The target is a phage protein.

Target sequence: MAEINHRYLKDNDGDLYYPITHIDAVQGIDQEGTDNALTDMNDKINQMNTLIDKANKTIEEQQKTIKNNSKDIEILDLAMGDMVGDTGWIDYQVPSKMKNEAVKSGFPCSIREVRAGSSMNEKSFLIKSIRFNITGIKDGQQIAQLPTGFITNIQTVDIVGSARKAPVSLKLRDTGVVEAQLKDYDTSNESWIYGQYTWLE

Starting binder sequence: QLFLDKAIRKLTKLLYRYKDENDDDEAFFSLYYQLKRRSRRQQRYILKKFLKKYKDDEKVIKLFRKLIKKLFPDKDERKEFFDYLKQ

Modelled complex:
Amino acid sequence: MAEINHRYLKDNDGDLYYPITHIDAVQGIDQEGTDNALTDMNDKINQMNTLIDKANKTIEEQQKTIKNNSKDIEILDLAMGDMVGDTGWIDYQVPSKMKNEAVKSGFPCSIREVRAGSSMNEKSFLIKSIRFNITGIKDGQQIAQLPTGFITNIQTVDIVGSARKAPVSLKLRDTGVVEAQLKDYDTSNESWIYGQYTWLE
Amino acid sequence: QLFLDKAIRKLTKLLYRYKDENDDDEAFFSLYYQLKRRSRRQQRYILKKFLKKYKDDEKVIKLFRKLIKKLFPDKDERKEFFDYLKQ
């Protein structure tokens, strides 16, 4: 391939200079092809900007939906956590010298509540239980204090202790007060109880 | 939402009884029972709400610290609860 000669323009002092010309006077440059490519590139850039704007709008809508879903999930988690409850065996107040002394190797004085169903709409099913291990019981004595709300309806229950004595009658008041009533033929002596009472609500 | 409003009302009454009766063990035990009968998530939600409402009442804050220690005896579980409070 032959090389094309190059020449430099010099002024009257021998210094190089570049003449002023117009692009239309220069041959070998494809101006129309360059203009078409720039137009195509601009069209593609505009299309890309439109797609980016649409994508950003979609992202904003999705972020709003995610936020609403997260709130709904939190509400459902709170509701689901209420469907089944179990306190386990928890302690209640008994005078210290009487408490857990009827059967030393026995279960301690404790209450338990098991719930099935939501407490939100009162469609719950409750199983409540109380364990008595109490000695030194006198007729008419308050032997325990249960927490507020555990006893919803006044109840009477007979709990056994010694095989040689009649059961002790216990009144479970809706204030949480547990009062003992000894049978008439046992009122001259102290009694003790060891047992469990379970009921539905 | 409103599904815990009845529980919050009852706990608020017990809280005022504790404040009025000064270190009443019966009121403390009743607060503990009313929380313990709830799920872990409901316990955390209720506790957060009361700690936020009574943040400037040192007597109430001391009470809830006792309740939290009894409800969450495991150290790691208490740390997770305190992280939940920051949300």

Nothing here was measured: every structure and every effect on binding is a computed prediction.

The first step is F3Y/Y32F. The binder's Phe3, in helix 1, rests against target Leu78 and Met120, and its Tyr32, in helix 2, against target Ile90. Grafting the pair onto the starting design, our initial reference, leaves its predicted grip about unchanged. Tyr3 lies along target Ser119 and Met120 and hydrogen-bonds to their backbone, but leaves Leu78. Phe32 still covers Ile90, so the ring there probably matters more than the hydroxyl. Neither substitution is kept.

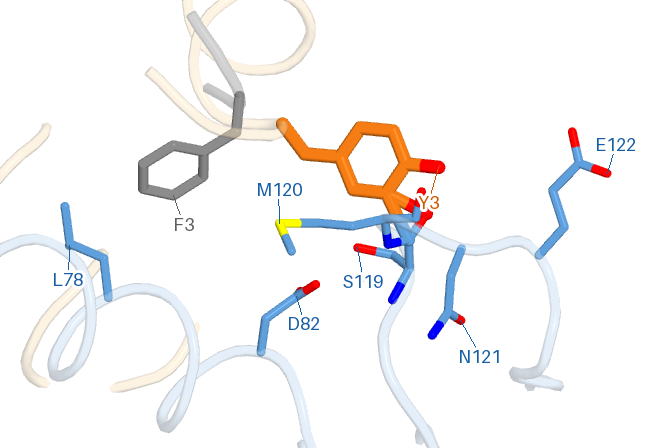
F3Y near target Leu78, Ser119 and Met120, with the old side chain in gray, the new one in orange and target residues in blue. Each close-up shows one of several predicted models, with close polar atoms joined by dashes; the text follows the consensus of the predictions, so the two can differ.

Next comes R38W/R41N. Binder Arg38, in the loop after helix 2, hydrogen-bonds to target Ser119, and Arg41, in helix 3, forms a salt bridge with target Asp77. Predicted binding holds. Trp38 leans on target Asp82, and Asn41 retains Asp77 through a hydrogen bond. Either the salt bridge is dispensable or the substitutions offset each other. The reference stays.

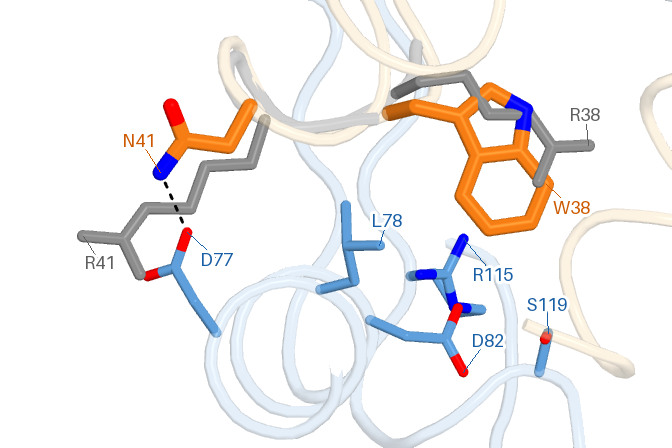
R38W and R41N beside target Asp77, Asp82 and Ser119.

S30N/R37Q alters helix 2, where binder Ser30 hydrogen-bonds to the side chain and backbone of target Thr148, and Arg37 pairs with target Glu113. This variant is expected to bind far worse, and the model cannot place it reliably. Asparagine may be too large for the serine's close fit, and glutamine cannot form a salt bridge, but we cannot apportion the loss.

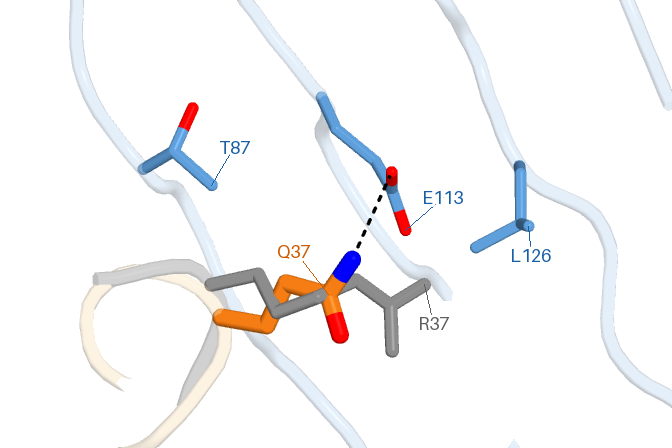
R37Q with target Thr87, Glu113 and Leu126.

R38F returns to the loop arginine that hydrogen-bonds to target Ser119. Grafting it onto the reference improves the modelled grip, and it is carried forward. Phe38 lies against Ser119, and the binder's N-terminus settles differently: Leu2 reaches target Met120 and Asn121, while Phe3 exchanges target Leu78 for Arg115. Removing a positive charge near that target arginine may help, as may the ring's flat surface. Tryptophan also removed the charge without a net gain, but it sat differently and came with a second substitution.

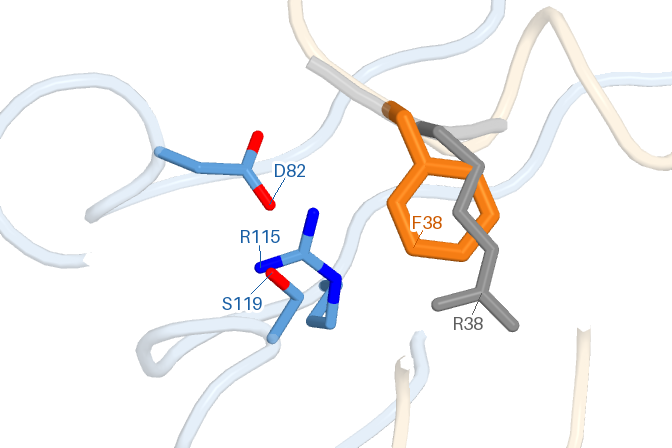
R38F among target Asp82, Arg115 and Ser119.

In S39L/Q42Y, both binder positions face target Asp82. Ser39, in the loop, hydrogen-bonds to it, while Gln42, in helix 3, touches it and hydrogen-bonds to target Ser119. Computed binding worsens sharply, with no trustworthy arrangement of the complex. Bulkier, less polar side chains plausibly crowd the aspartate and deprive it of partners, though either substitution could be responsible.

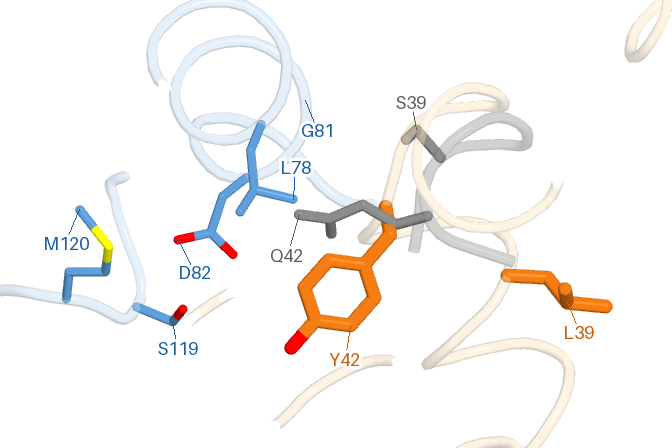
S39L and Q42Y near target Gly81, Asp82 and Ser119.

Y33T/Q34V changes the middle of helix 2. Binder Tyr33 contacts target Thr87, Pro147 and Phe150 and hydrogen-bonds to Glu113, while binder Gln34 bonds to the backbone of target Thr148. The variant is predicted to bind much worse, and its position on the target is uncertain. Threonine cannot fill the ring's space, valine has no side-chain donor, and both are β-branched residues that suit helices poorly. Any of these could contribute.

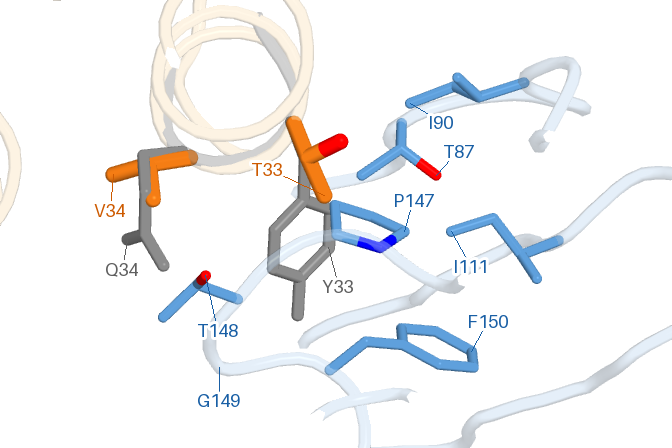
Y33T and Q34V, overlaid on the reference pose, with target Thr87, Ile90, Pro147, Thr148 and Phe150.

The next step is L4Y/Q42S. Binder Leu4 lies against target Ser119 and Met120, making a main-chain hydrogen bond with the serine, and Gln42 still spans target Asp82 and Ser119. Adding the pair strengthens the predicted grip, and this becomes the reference. Tyr4 preserves the leucine's contacts, Ser42 hydrogen-bonds to Asp82, and binder Leu2 now also reaches target Glu122. A broader ring over the methionine and a small hydroxyl beside the aspartate both make chemical sense, but neither is tested alone.

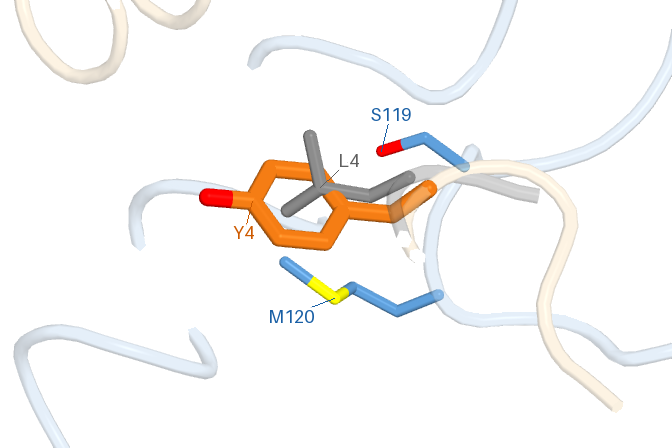
L4Y against target Ser119 and Met120.

D25Q/K36S pairs binder Asp25, which has no lasting target contact, with Lys36, which lies across target Thr87 and Ile90 and hydrogen-bonds to the Thr87 backbone. Modelled binding worsens. Gln25 only grazes target Gln93, and Ser36 still touches Thr87 but loses the hydrogen bond and Ile90. Binder Leu2 also comes off the target. The lysine's lost reach is a likely cause, although it is not isolated.

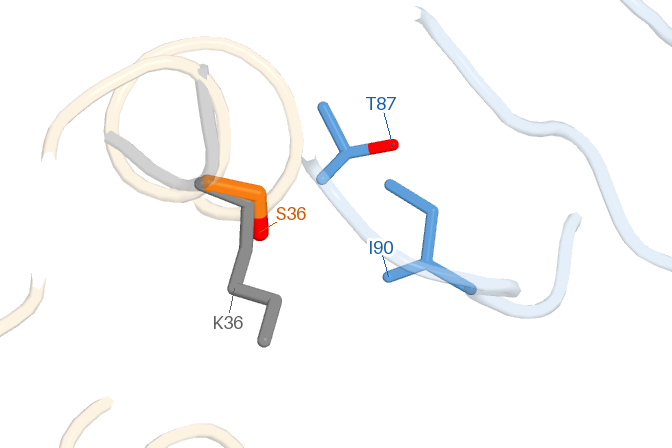
K36S beside target Thr87 and Ile90.

L2I is a conservative substitution at the binder's N-terminus, where Leu2 nestles against target Met120, Asn121 and Glu122. The variant is expected to bind worse. Ile2 finds no stable contact, binder Phe3 shifts from target Arg115 and Leu126 to Met120, and Tyr4 loses its main-chain bond to target Ser119. Since the isomers are similarly hydrophobic, shape is presumably what holds this segment in place.

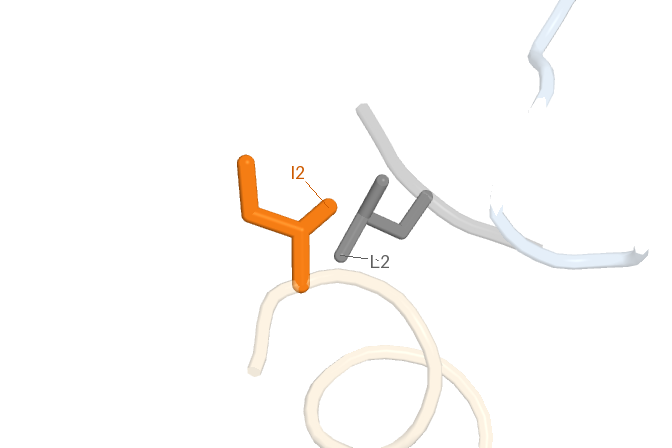
L2I, with the previous binder overlaid on the new pose and no target residue near enough to show.

In E26Q/Y32F, binder Glu26 only brushes target Gln145, and Tyr32 sits on target Ile90. Grafting these onto the reference loosens the computed grip. Phe32 keeps Ile90, and Gln26 actually gains hydrogen bonds, to target Gln93, Thr148 and the Leu146 backbone. Farther away, however, binder Leu2 loses target Met120 and Asn121, and Phe3 loses Arg115. Those losses may outweigh the local gains.

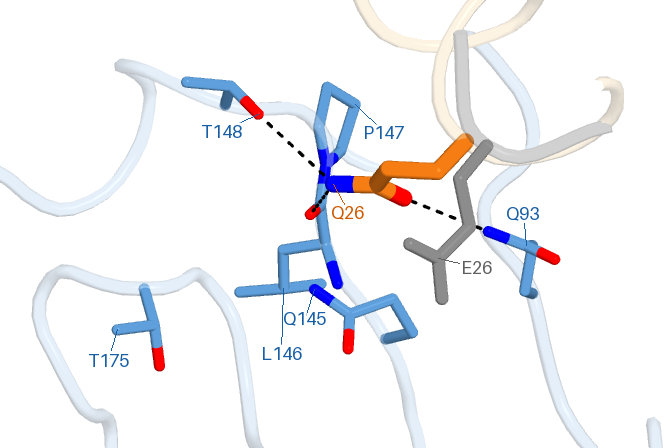
E26Q with target Gln93, Gln145, Leu146 and Thr148.

R17E reverses a charge in helix 1, where binder Arg17 makes only glancing contact with target Thr148. Predicted binding worsens greatly. Glu17 has no persistent target contact, and the N-terminus rearranges: binder Leu2 lets go, while Phe3 meets target Met120 and Lys6 pairs with target Glu122. The small local loss does not explain so large an effect. An added negative charge may be unwelcome against this acidic target, or may disturb the binder's own fold.

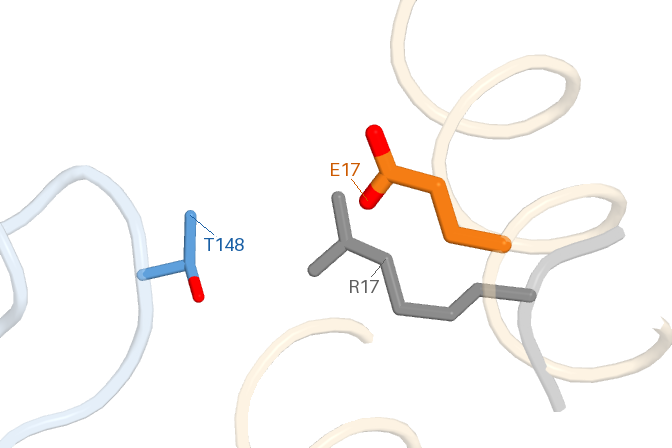
R17E and target Thr148.

F29D/K36S changes binder Phe29, which covers target Ile90, Asp91, Tyr92 and Pro147, together with Lys36, on target Thr87 and Ile90. The model expects this variant to bind worse. Asp29 hydrogen-bonds to target Gln93 but abandons the ring's patch, Ser36 retains only Thr87, and the N-terminus shifts again. Uncovering nonpolar surface around Ile90 is a reasonable explanation, to which both substitutions could contribute.

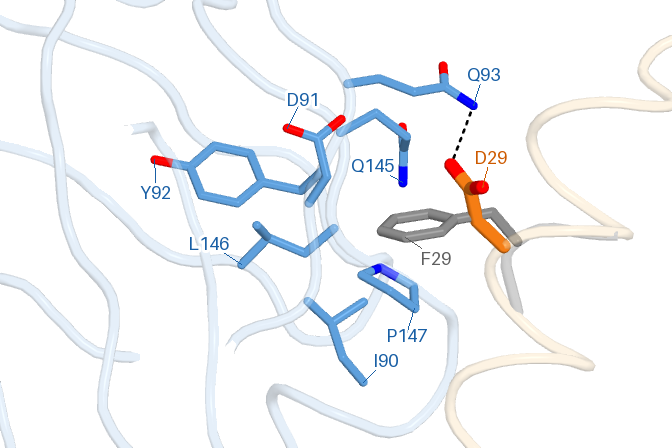
F29D near target Ile90, Asp91, Tyr92, Gln93 and Pro147.

E26Q is then tried alone, replacing the binder glutamate at the fringe of target Gln145. It weakens the predicted hold on the target. Gln26 makes the same new hydrogen bonds as before, and binder Leu2 again disengages. So this substitution is unfavorable even without Y32F. Perhaps satisfying the glutamine nudges the binder out of register at its N-terminus, though the contacts do not establish that.

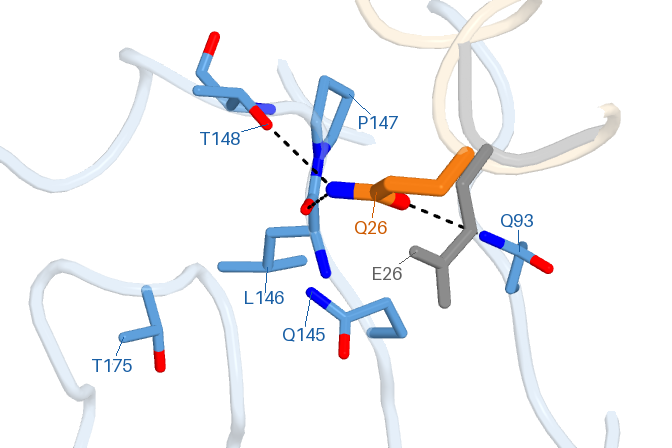
E26Q among target Gln93, Gln145, Leu146 and Thr148.

K36S/R41K shortens the binder lysine lying over target Thr87 and Ile90 and replaces the arginine paired with target Asp77. Computed binding worsens. Lys41 preserves the salt bridge and adds contact with target Leu78, whereas Ser36 again loses Ile90 and the backbone bond, and binder Leu2 and Phe3 shed contacts. Every variant carrying K36S falls behind, which points toward that substitution, although it never appears alone.

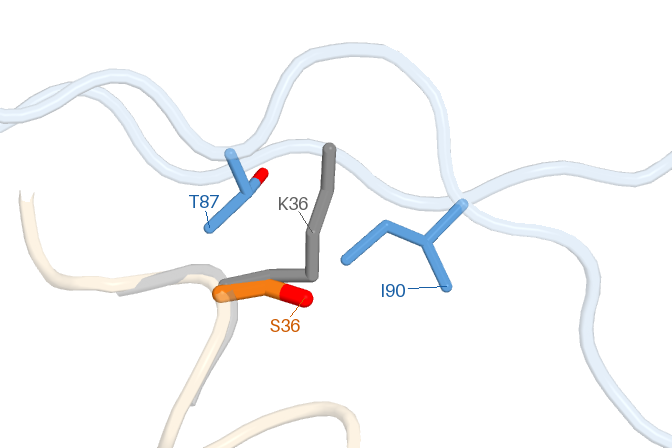
K36S with target Thr87 and Ile90.

L2F/Y45E changes binder Leu2, against target Met120 through Glu122, and Tyr45, which rests on target Glu74 and Leu78 from helix 3. The variant is predicted to bind worse. Neither new residue keeps a stable contact, and binder Phe3 slides from target Arg115, Ser119 and Leu126 to Met120. Phenylalanine, like isoleucine, may not fit the leucine's site, while Glu45 would bring negative charge toward an acidic target helix. Their separate effects are unresolved.

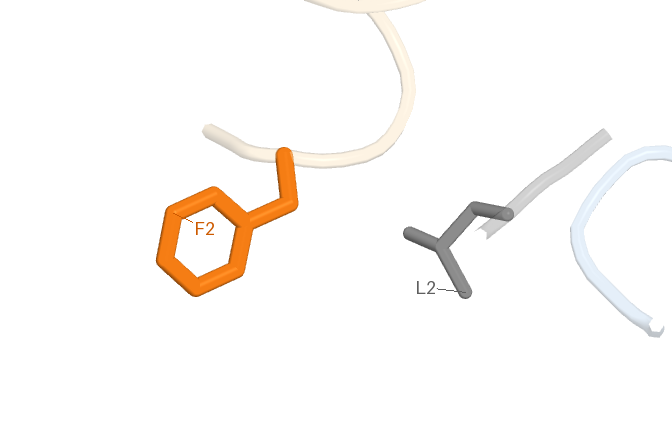
L2F, with the previous binder overlaid on the new pose and no target residue within drawing range.

The best design overall therefore carries L4Y/R38F/Q42S. It is predicted to bind far better than the starting design, with a confidently modelled interface.

Final binder sequence: QLFYDKAIRKLTKLLYRYKDENDDDEAFFSLYYQLKRFSRRSQRYILKKFLKKYKDDEKVIKLFRKLIKKLFPDKDERKEFFDYLKQ

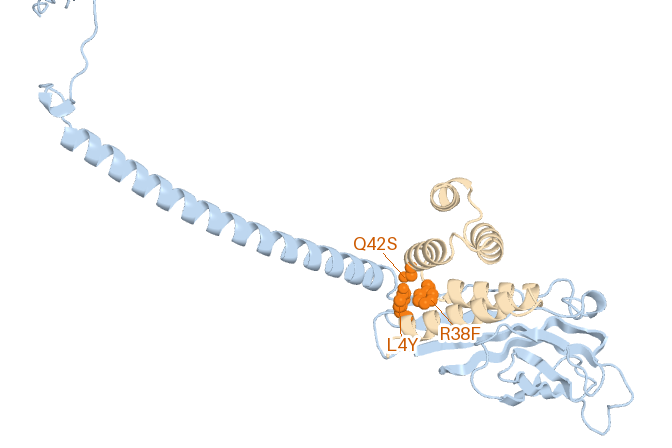
The final complex, with the target in pale blue, the binder in pale orange and the side chains changed from the start as orange spheres.

For this target, the predictions favor a binder whose helix 2 presents aromatic rings at 29, 32 and 33 to the surface around target Ile90, Pro147 and Phe150. Around those rings, they favor a small hydroxyl at 30 and an amide at 34 for target Thr148, a long lysine at 36 across target Thr87 and Ile90, and arginine at 37 for target Glu113. Much of this rests on paired substitutions, so the group is better supported than any one member.

Beyond that helix, the favored binder has phenylalanine at 38 against target Ser119, serines at 39 and 42 for target Asp82, a polar partner at 41 for target Asp77, and tyrosine at 45 over target Leu78. At its N-terminus, Leu2, Phe3 and Tyr4 hold the target loop from Ser119 to Glu122, a sensitive arrangement that loosens in many of the variants predicted to be weaker.

The predictions argue against replacing binder Leu2, even with its isomer, making position 17 acidic, or changing Glu26 to glutamine. Less directly, they discourage bulk at 39 and 42, shorter side chains at 33 and 36, and acids in place of the rings at 29 and 45. New hydrogen bonds are no guarantee of a predicted gain, so judge each substitution by what happens across the whole interface.